The target is an acetyltransferase from Bacteroidaceae, one of a family of enzymes that move an acetyl group from acetyl-CoA onto another molecule. The chain shown may be one domain of the full protein.

Target sequence: MQKRFNLQPGAIADLPRMQQTFEASVRQMCNRDYTEAQLDAWIGRATPSRWEELLTGDLQFLLAEEEATKALAGFTSINTQGYLHSMFVHPDYQRQGVATLLLNAAEAFARKHDAPSVHSEVSLTAQPFFTAKGYHIIKEQTVNIHPESLQNAVMEKQL

The binder is a minibinder of 69 residues, and it is the current lead until a candidate replaces it.

Starting design: MDENETYTVEELEKMTLEELEELRRKWMKKFFDAYFAAGKITPAADRYWYIADLVSTVYKAKYKRLKRQ

A model of the two together, with the target as the first chain:
């Protein structure tokens, strides 16, 4: 099968393009479900030092890079217990199978480490995608990101 | 051939962060290629992940030590 995207681990050098992808995705894909003030608060919490801490901690970051251009199409992160922390696809790469590729890779990581399930705190925007992939809402919740509050849901899939 | 390639922690500790990053990319690619081709974790995929995970562990530890200076 012809590969269009390559999976690779996240590295410190990737932080600027990961942050750009996160901000672009949040502003352009989530604005139907959240106000601009809520998106500003979400993006503002994700400081450069926070990204560095996450990348060097217990999360495995997985990047989908377009083979031909080397452009970052999206990324996800997951720990060995099956907690999927993030998943963001660049708006220019929507509807090209990037989210599916990243989720499959995260689930492979979880299976390799014998995690019984994958769970994630899923934005309103991403919930339909996760539902289509067999995830179920466990809990609806409100997250306080000063000065705003954002609704999301804990979703889970048994492996 | 790549199937017999292995590394010790001592060998990895001597590598630069850039060299470790390149090894992580190589072995993680081999893991995912094998996993998606087979649809399951085969013995080969298991070995590729073991190497990728070892390299990642050394990389993160080295990064944190260098950052503390």

Every structure and every binding outcome described here is a computational prediction, not a laboratory measurement.

In the starting pose, two binder helices lie across the target. On helix 2, the binder's F32 and F36 sit against a greasy patch that includes the target's L7, L62, L101 and A105, while M28 covers P9 and L62. At one end of this helix, R24 and R25 meet the target's Q8, P9 and G10. On helix 3, the binder's D46 forms a salt bridge with the target's K112, and W49 lies over F109, K112 and H113. Further along, Y63, K64 and K67 meet the target's E52 and T56. The site is therefore mixed: nonpolar in the middle, with charged and polar spots around it.

What happens when the arginine at binder position 25, on helix 2, becomes leucine, R25L?

Result: The modelled interaction gets much weaker, and the current lead stays. R25 hydrogen-bonds to the target's Q8, lies against Q8 and P9, and pairs with E65, though it also sits near the target's like-charged R17. Leucine can't make the polar contacts, which may contribute, but the model finds no reliable pose to show what replaces them.

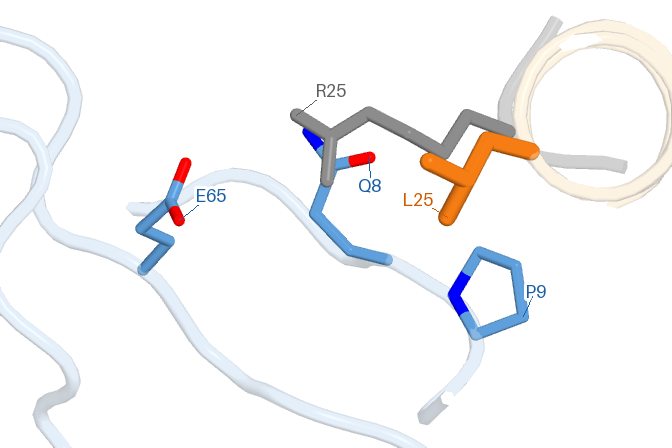
Close-up of R25L with the target's Q8, P9 and E65; the old side chain is gray, the new one orange and the target's residues blue. Dashes in these pictures mark polar contacts in a single prediction; the discussion ignores those that don't recur across predictions.

What does trimming a large aromatic side chain on helix 2 do, in the substitution F32A?

Result: Predicted affinity decreases by a large margin, so F32 remains. The phenylalanine fills space against the target's L7, L62 and A105. Alanine is far smaller and probably leaves much of that nonpolar surface uncovered. The variant's pose is too uncertain to confirm this directly.

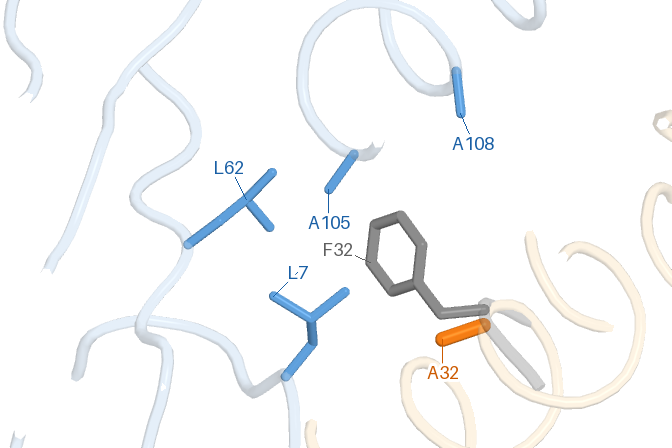
Close-up of F32A, laid onto the earlier design's pose, with the target's L7, L62, A105 and A108.

And if position 25 takes a very small side chain instead, R25A?

Result: Predicted binding is improved, and R25A is carried into the current lead. The hydrogen bond to the target's Q8 and the salt bridge with E65 disappear, leaving A25 in contact with P9 alone. Losing the charge can't be the whole explanation, since leucine is also uncharged and fares badly; alanine's small size may be what suits this spot.

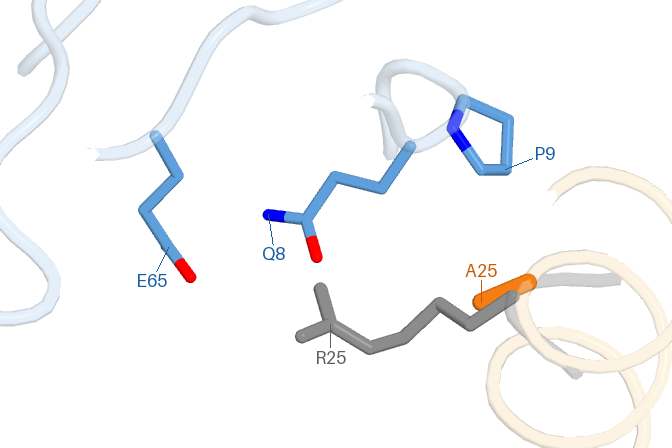
Close-up of R25A with the target's Q8, P9 and E65.

How does the interface respond when a tyrosine on helix 3 becomes serine, Y63S?

Result: The candidate is much less likely to bind, by the model, and Y63 is kept. This tyrosine lies against the target's I12, E52 and T56 and hydrogen-bonds to E52. Serine keeps a hydroxyl but loses the aromatic ring, so the likely cost is lost contact area. No dependable pose emerges to show the new arrangement.

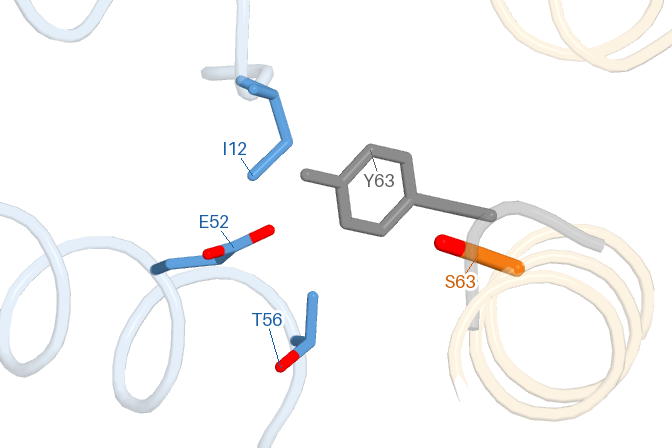
Close-up of Y63S with the target's I12, E52 and T56.

What if two positions change together, F32M on helix 2 and Y59D on helix 3?

Result: The pair is predicted to impair binding severely, and neither substitution is kept. F32 covers the target's L7, L62 and A105, while the side chain of Y59 hydrogen-bonds to the backbone of I12. Methionine is nonpolar but lacks an aromatic ring, and aspartate brings a negative charge. Either could be responsible; the test doesn't separate them, and the pose is unreliable.

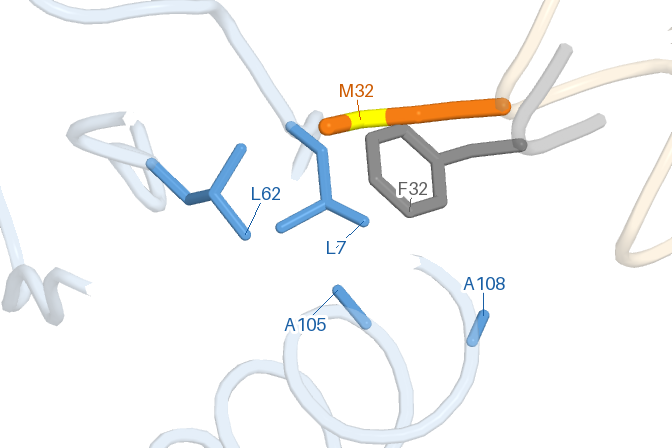
Close-up of F32M with the target's L7, L62, A105 and A108.

Does the arginine at position 24, on helix 2, do better or worse as methionine, R24M?

Result: Predicted affinity increases, and R24M joins the current lead. R24 touches the target's P9 and hydrogen-bonds to the backbone of G10. M24 gives up that bond but stays against P9, and the binder's Y59 now also meets A11. An uncharged, flexible side chain may simply suit the nonpolar proline better than a charged one.

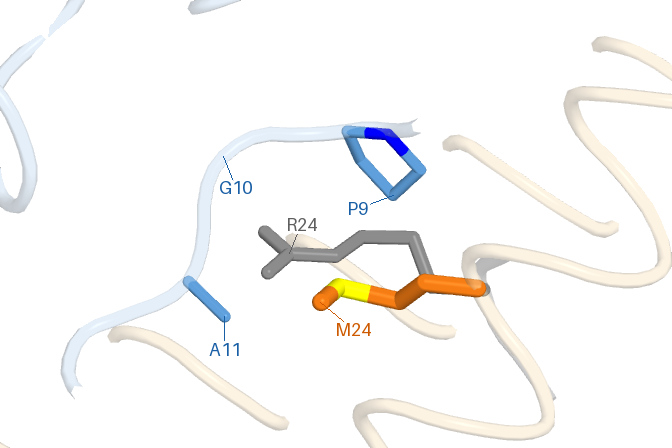
Close-up of R24M with the target's P9, G10 and A11.

What do two substitutions on helix 2, E21L and F36Q, do in combination?

Result: The modelled interaction gets much weaker, and both are dropped. L21 still meets the target's A11, as E21 does. The larger shift is at position 36, where phenylalanine covers L7, N104 and A105 but glutamine only grazes L101. Swapping a nonpolar ring for a polar chain is a plausible cause, though the pair can't prove it. Y59 also loses its bond to the backbone of I12, while W49 gains one to H113.

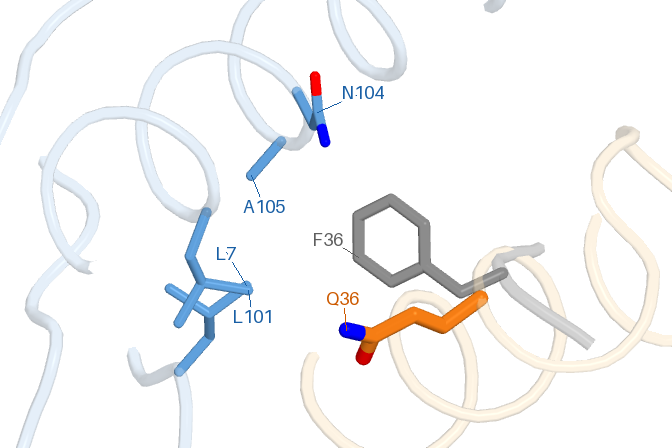
Close-up of F36Q with the target's L7, L101, N104 and A105.

What changes when helix 3 takes a smaller polar residue at one position and a larger one at another, Y50N with A52H?

Result: The pair is predicted to improve binding, and both substitutions enter the current lead. Neither Y50 nor A52 has a lasting contact with the target. N50 now hydrogen-bonds to K112, and H52 lightly meets P9 and Q60. These added polar contacts may help, but the pair doesn't show which substitution matters more.

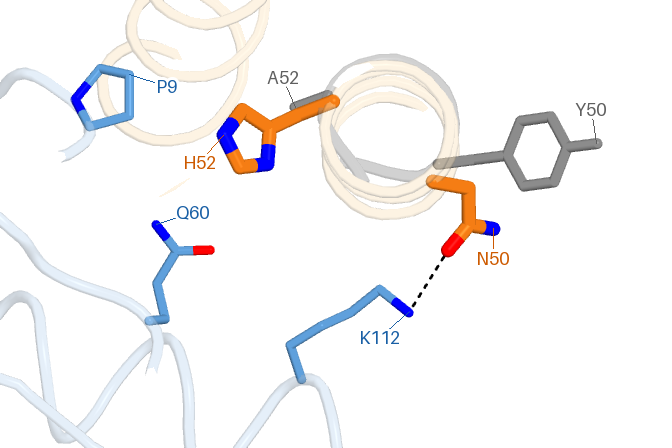
Close-up of Y50N and A52H with the target's P9, Q60 and K112.

Can histidine stand in for phenylalanine at position 36, in F36H?

Result: Predicted binding is essentially unchanged, and the current lead keeps F36. The phenylalanine touches the target's L7, L101 and N104, whereas H36 holds no lasting contact. The contacts alone would suggest a loss, so they don't explain this outcome.

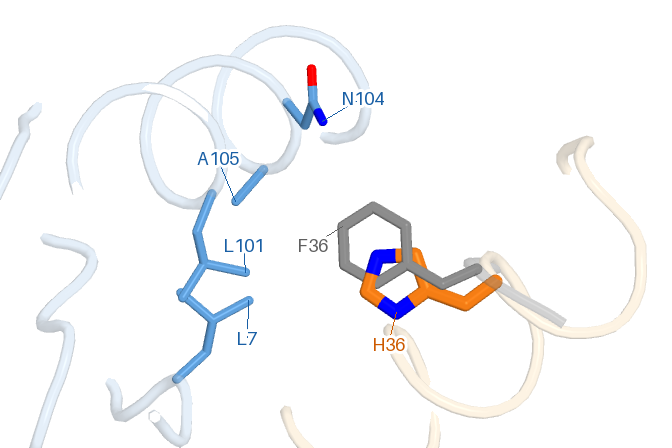
Close-up of F36H with the target's L7, L101, N104 and A105.

How much does the methionine at position 24 matter if it is cut back to serine, M24S?

Result: By the model, this candidate is about as likely to bind as the current lead, which stays in place. M24 rests on the target's P9, while S24 only brushes it. The binder's M28 picks up contact with Q60, which may offset the smaller side chain.

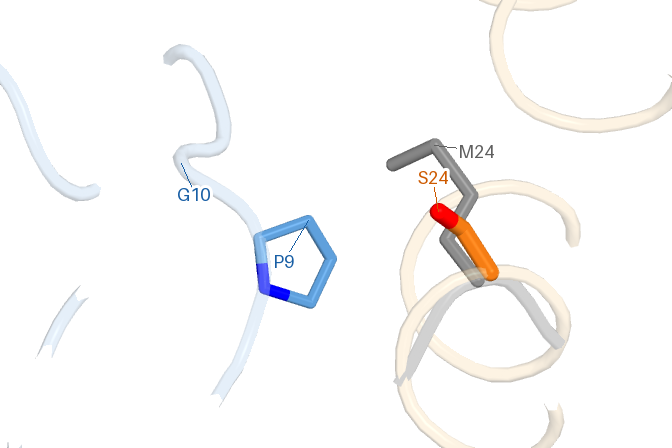
Close-up of M24S with the target's P9 and G10.

What does a larger aromatic residue do at position 52 on helix 3, in H52Y?

Result: Predicted affinity holds level, and H52 is retained. Tyrosine makes fuller contact with the target's P9 and Q60 and hydrogen-bonds to Q60, where histidine touches both only lightly. Meanwhile, A25 loses its contact with P9, so the gain in one place may be balanced by a loss in another.

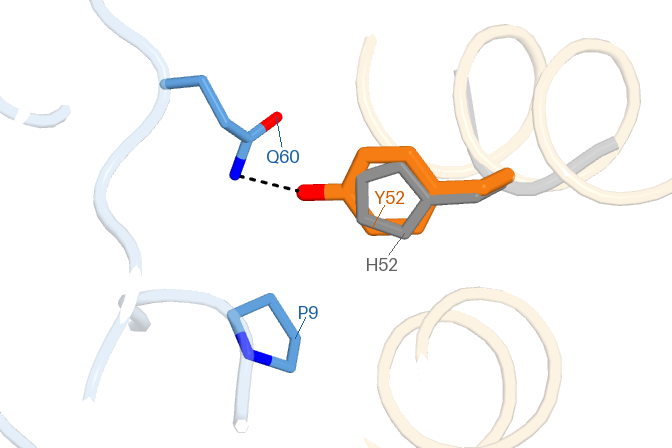
Close-up of H52Y with the target's P9 and Q60.

Does that tyrosine behave differently alongside a new negative charge on helix 3, in A44E with H52Y?

Result: The modelled interaction is again neither clearly stronger nor clearly weaker, and the current lead stands. Y52 makes the same contacts with the target's P9 and Q60, and A25 again lets go of P9. Position 44 has no lasting target contact as alanine or as glutamate, which fits its small apparent effect.

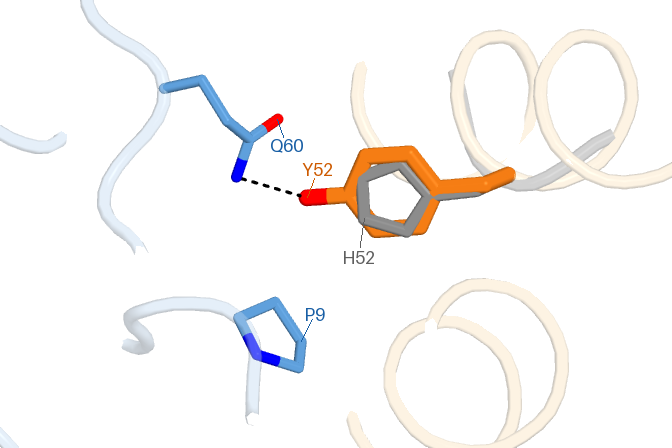
Close-up of H52Y, from the candidate that also carries A44E, with the target's P9 and Q60.

What if the glutamate at position 21, on helix 2, becomes a small nonpolar residue, E21V?

Result: Predicted binding is unchanged within the model's resolution, and E21 stays. Both side chains rest against the target's A11. The binder's F31 gains contact with K112 and I41 with R111, yet these extras bring no visible benefit. Contact with one small alanine may leave little room for either residue to stand out.

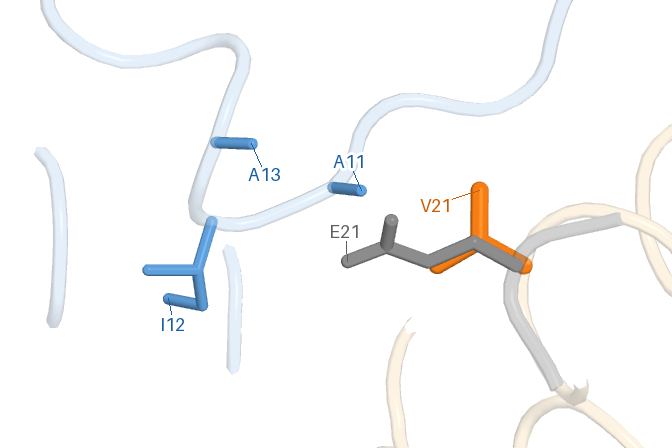
Close-up of E21V with the target's A11, I12 and A13.

What happens if position 50 goes back to tyrosine while H52 remains, in N50Y?

Result: The model sees no real difference in predicted binding, and the current lead keeps N50. The hydrogen bond from N50 to the target's K112 is lost, as are contacts from M24 and A25 to P9 and from D46 to K112. M28 gains Q60 and F31 gains K112, which may compensate. This suggests that N50 alone doesn't account for the earlier improvement of the pair.

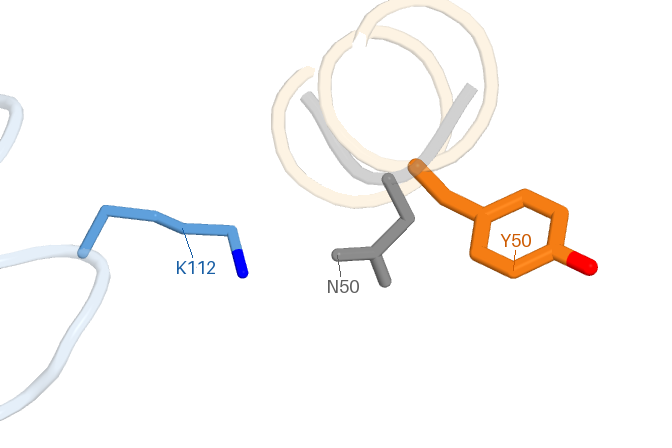
Close-up of N50Y with the target's K112.

How does a return to arginine at position 24 fare when joined by an added hydroxyl nearby on helix 2, M24R with F31Y?

Result: Predicted affinity decreases, and both substitutions are left out. R24 recovers its hydrogen bond to the backbone of the target's G10 and still touches P9, while Y31, like F31, only skims A108 and K112. A25 loses P9, and D46 no longer lies against K112. The outcome fits the idea that a charge is poorly suited beside P9, but F31Y may contribute.

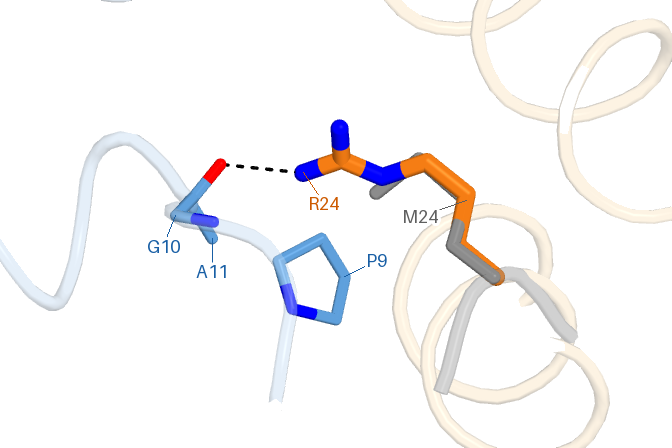
Close-up of M24R with the target's P9, G10 and A11.

What of a shorter nonpolar residue at position 24 together with a polar one at position 52, M24V with H52Q?

Result: The pair is much less likely to bind, by the model, and the current lead is untouched. V24 still meets the target's P9, and Q52 grazes only Q60. Larger losses appear elsewhere: Y59 loses its bond to the backbone of I12, and K60 loses T56 and the backbone of L59. Why these two substitutions would disturb that region isn't clear from the contacts.

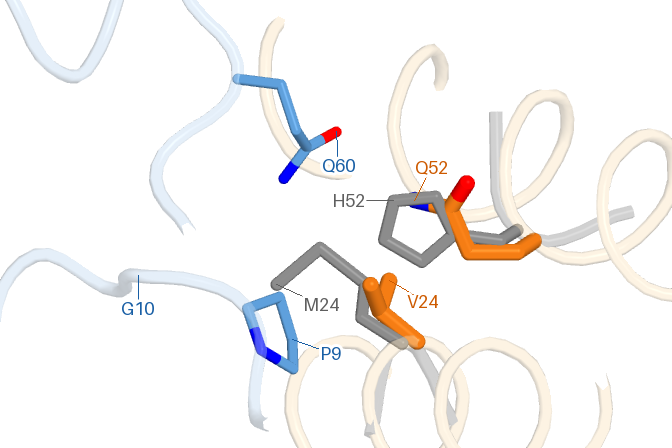
Close-up of M24V and H52Q with the target's P9, G10 and Q60.

And what if two aromatic residues on helix 2 become polar or charged, F32Q with Y35K?

Result: The modelled interaction gets far weaker, and neither substitution is adopted. F32 covers the target's L7, L62 and A105; Y35 rests on A108 and hydrogen-bonds to R111. Glutamine is a poor match for a nonpolar patch, and lysine puts a positive charge near the positive R111. Either may do the damage, and the pose is too uncertain to tell.

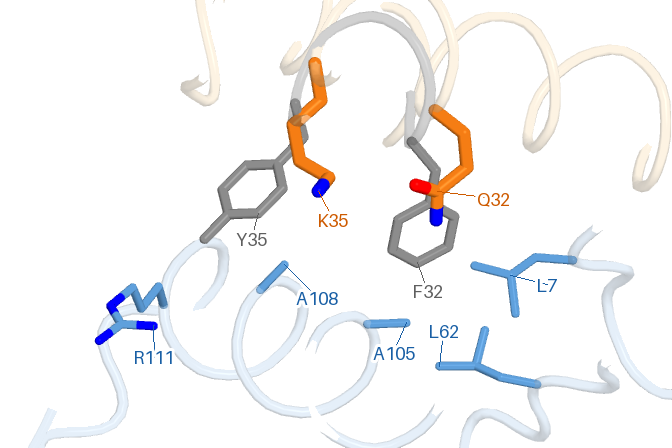
Close-up of F32Q and Y35K with the target's L7, L62, A105, A108 and R111.

The overall best is therefore the lead carrying R24M, R25A, Y50N and A52H, predicted to bind far better than the starting design.

Final design: MDENETYTVEELEKMTLEELEELMAKWMKKFFDAYFAAGKITPAADRYWNIHDLVSTVYKAKYKRLKRQ

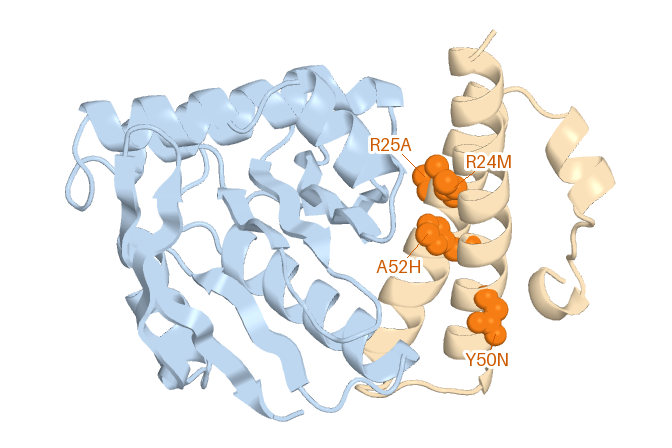
The whole final complex, with the target in pale blue, the binder in pale orange and the side chains that differ from the start as orange spheres.

What, then, does this target want from a binder? The predictions favor a large aromatic residue at position 32, against the target's L7, L62 and A105. Alanine alone is costly there, and methionine and glutamine both fail in pairs. They also favor tyrosine at position 63, which combines a broad ring with a hydrogen bond to E52. Y35 and Y59 look worth keeping, though each is tested only alongside another change.

Near the target's P9, the predictions favor small or uncharged side chains, with limits. Position 25 does well as alanine and poorly as leucine. Position 24 prefers methionine to arginine and accepts serine, while valine is tested only beside H52Q. At position 36, phenylalanine and histidine fare alike, but glutamine appears in a failing pair, so polarity there deserves caution.

Positions 21 and 50 tolerate the single changes tried, and position 52 accepts histidine or tyrosine. The salt bridges from D46 to K112 and from K67 to E52 match opposite charges and are sensible to preserve, though neither is tested directly. Above all, avoid stripping the aromatic residues from the center, and don't assume that an added hydrogen bond or contact will improve predicted binding.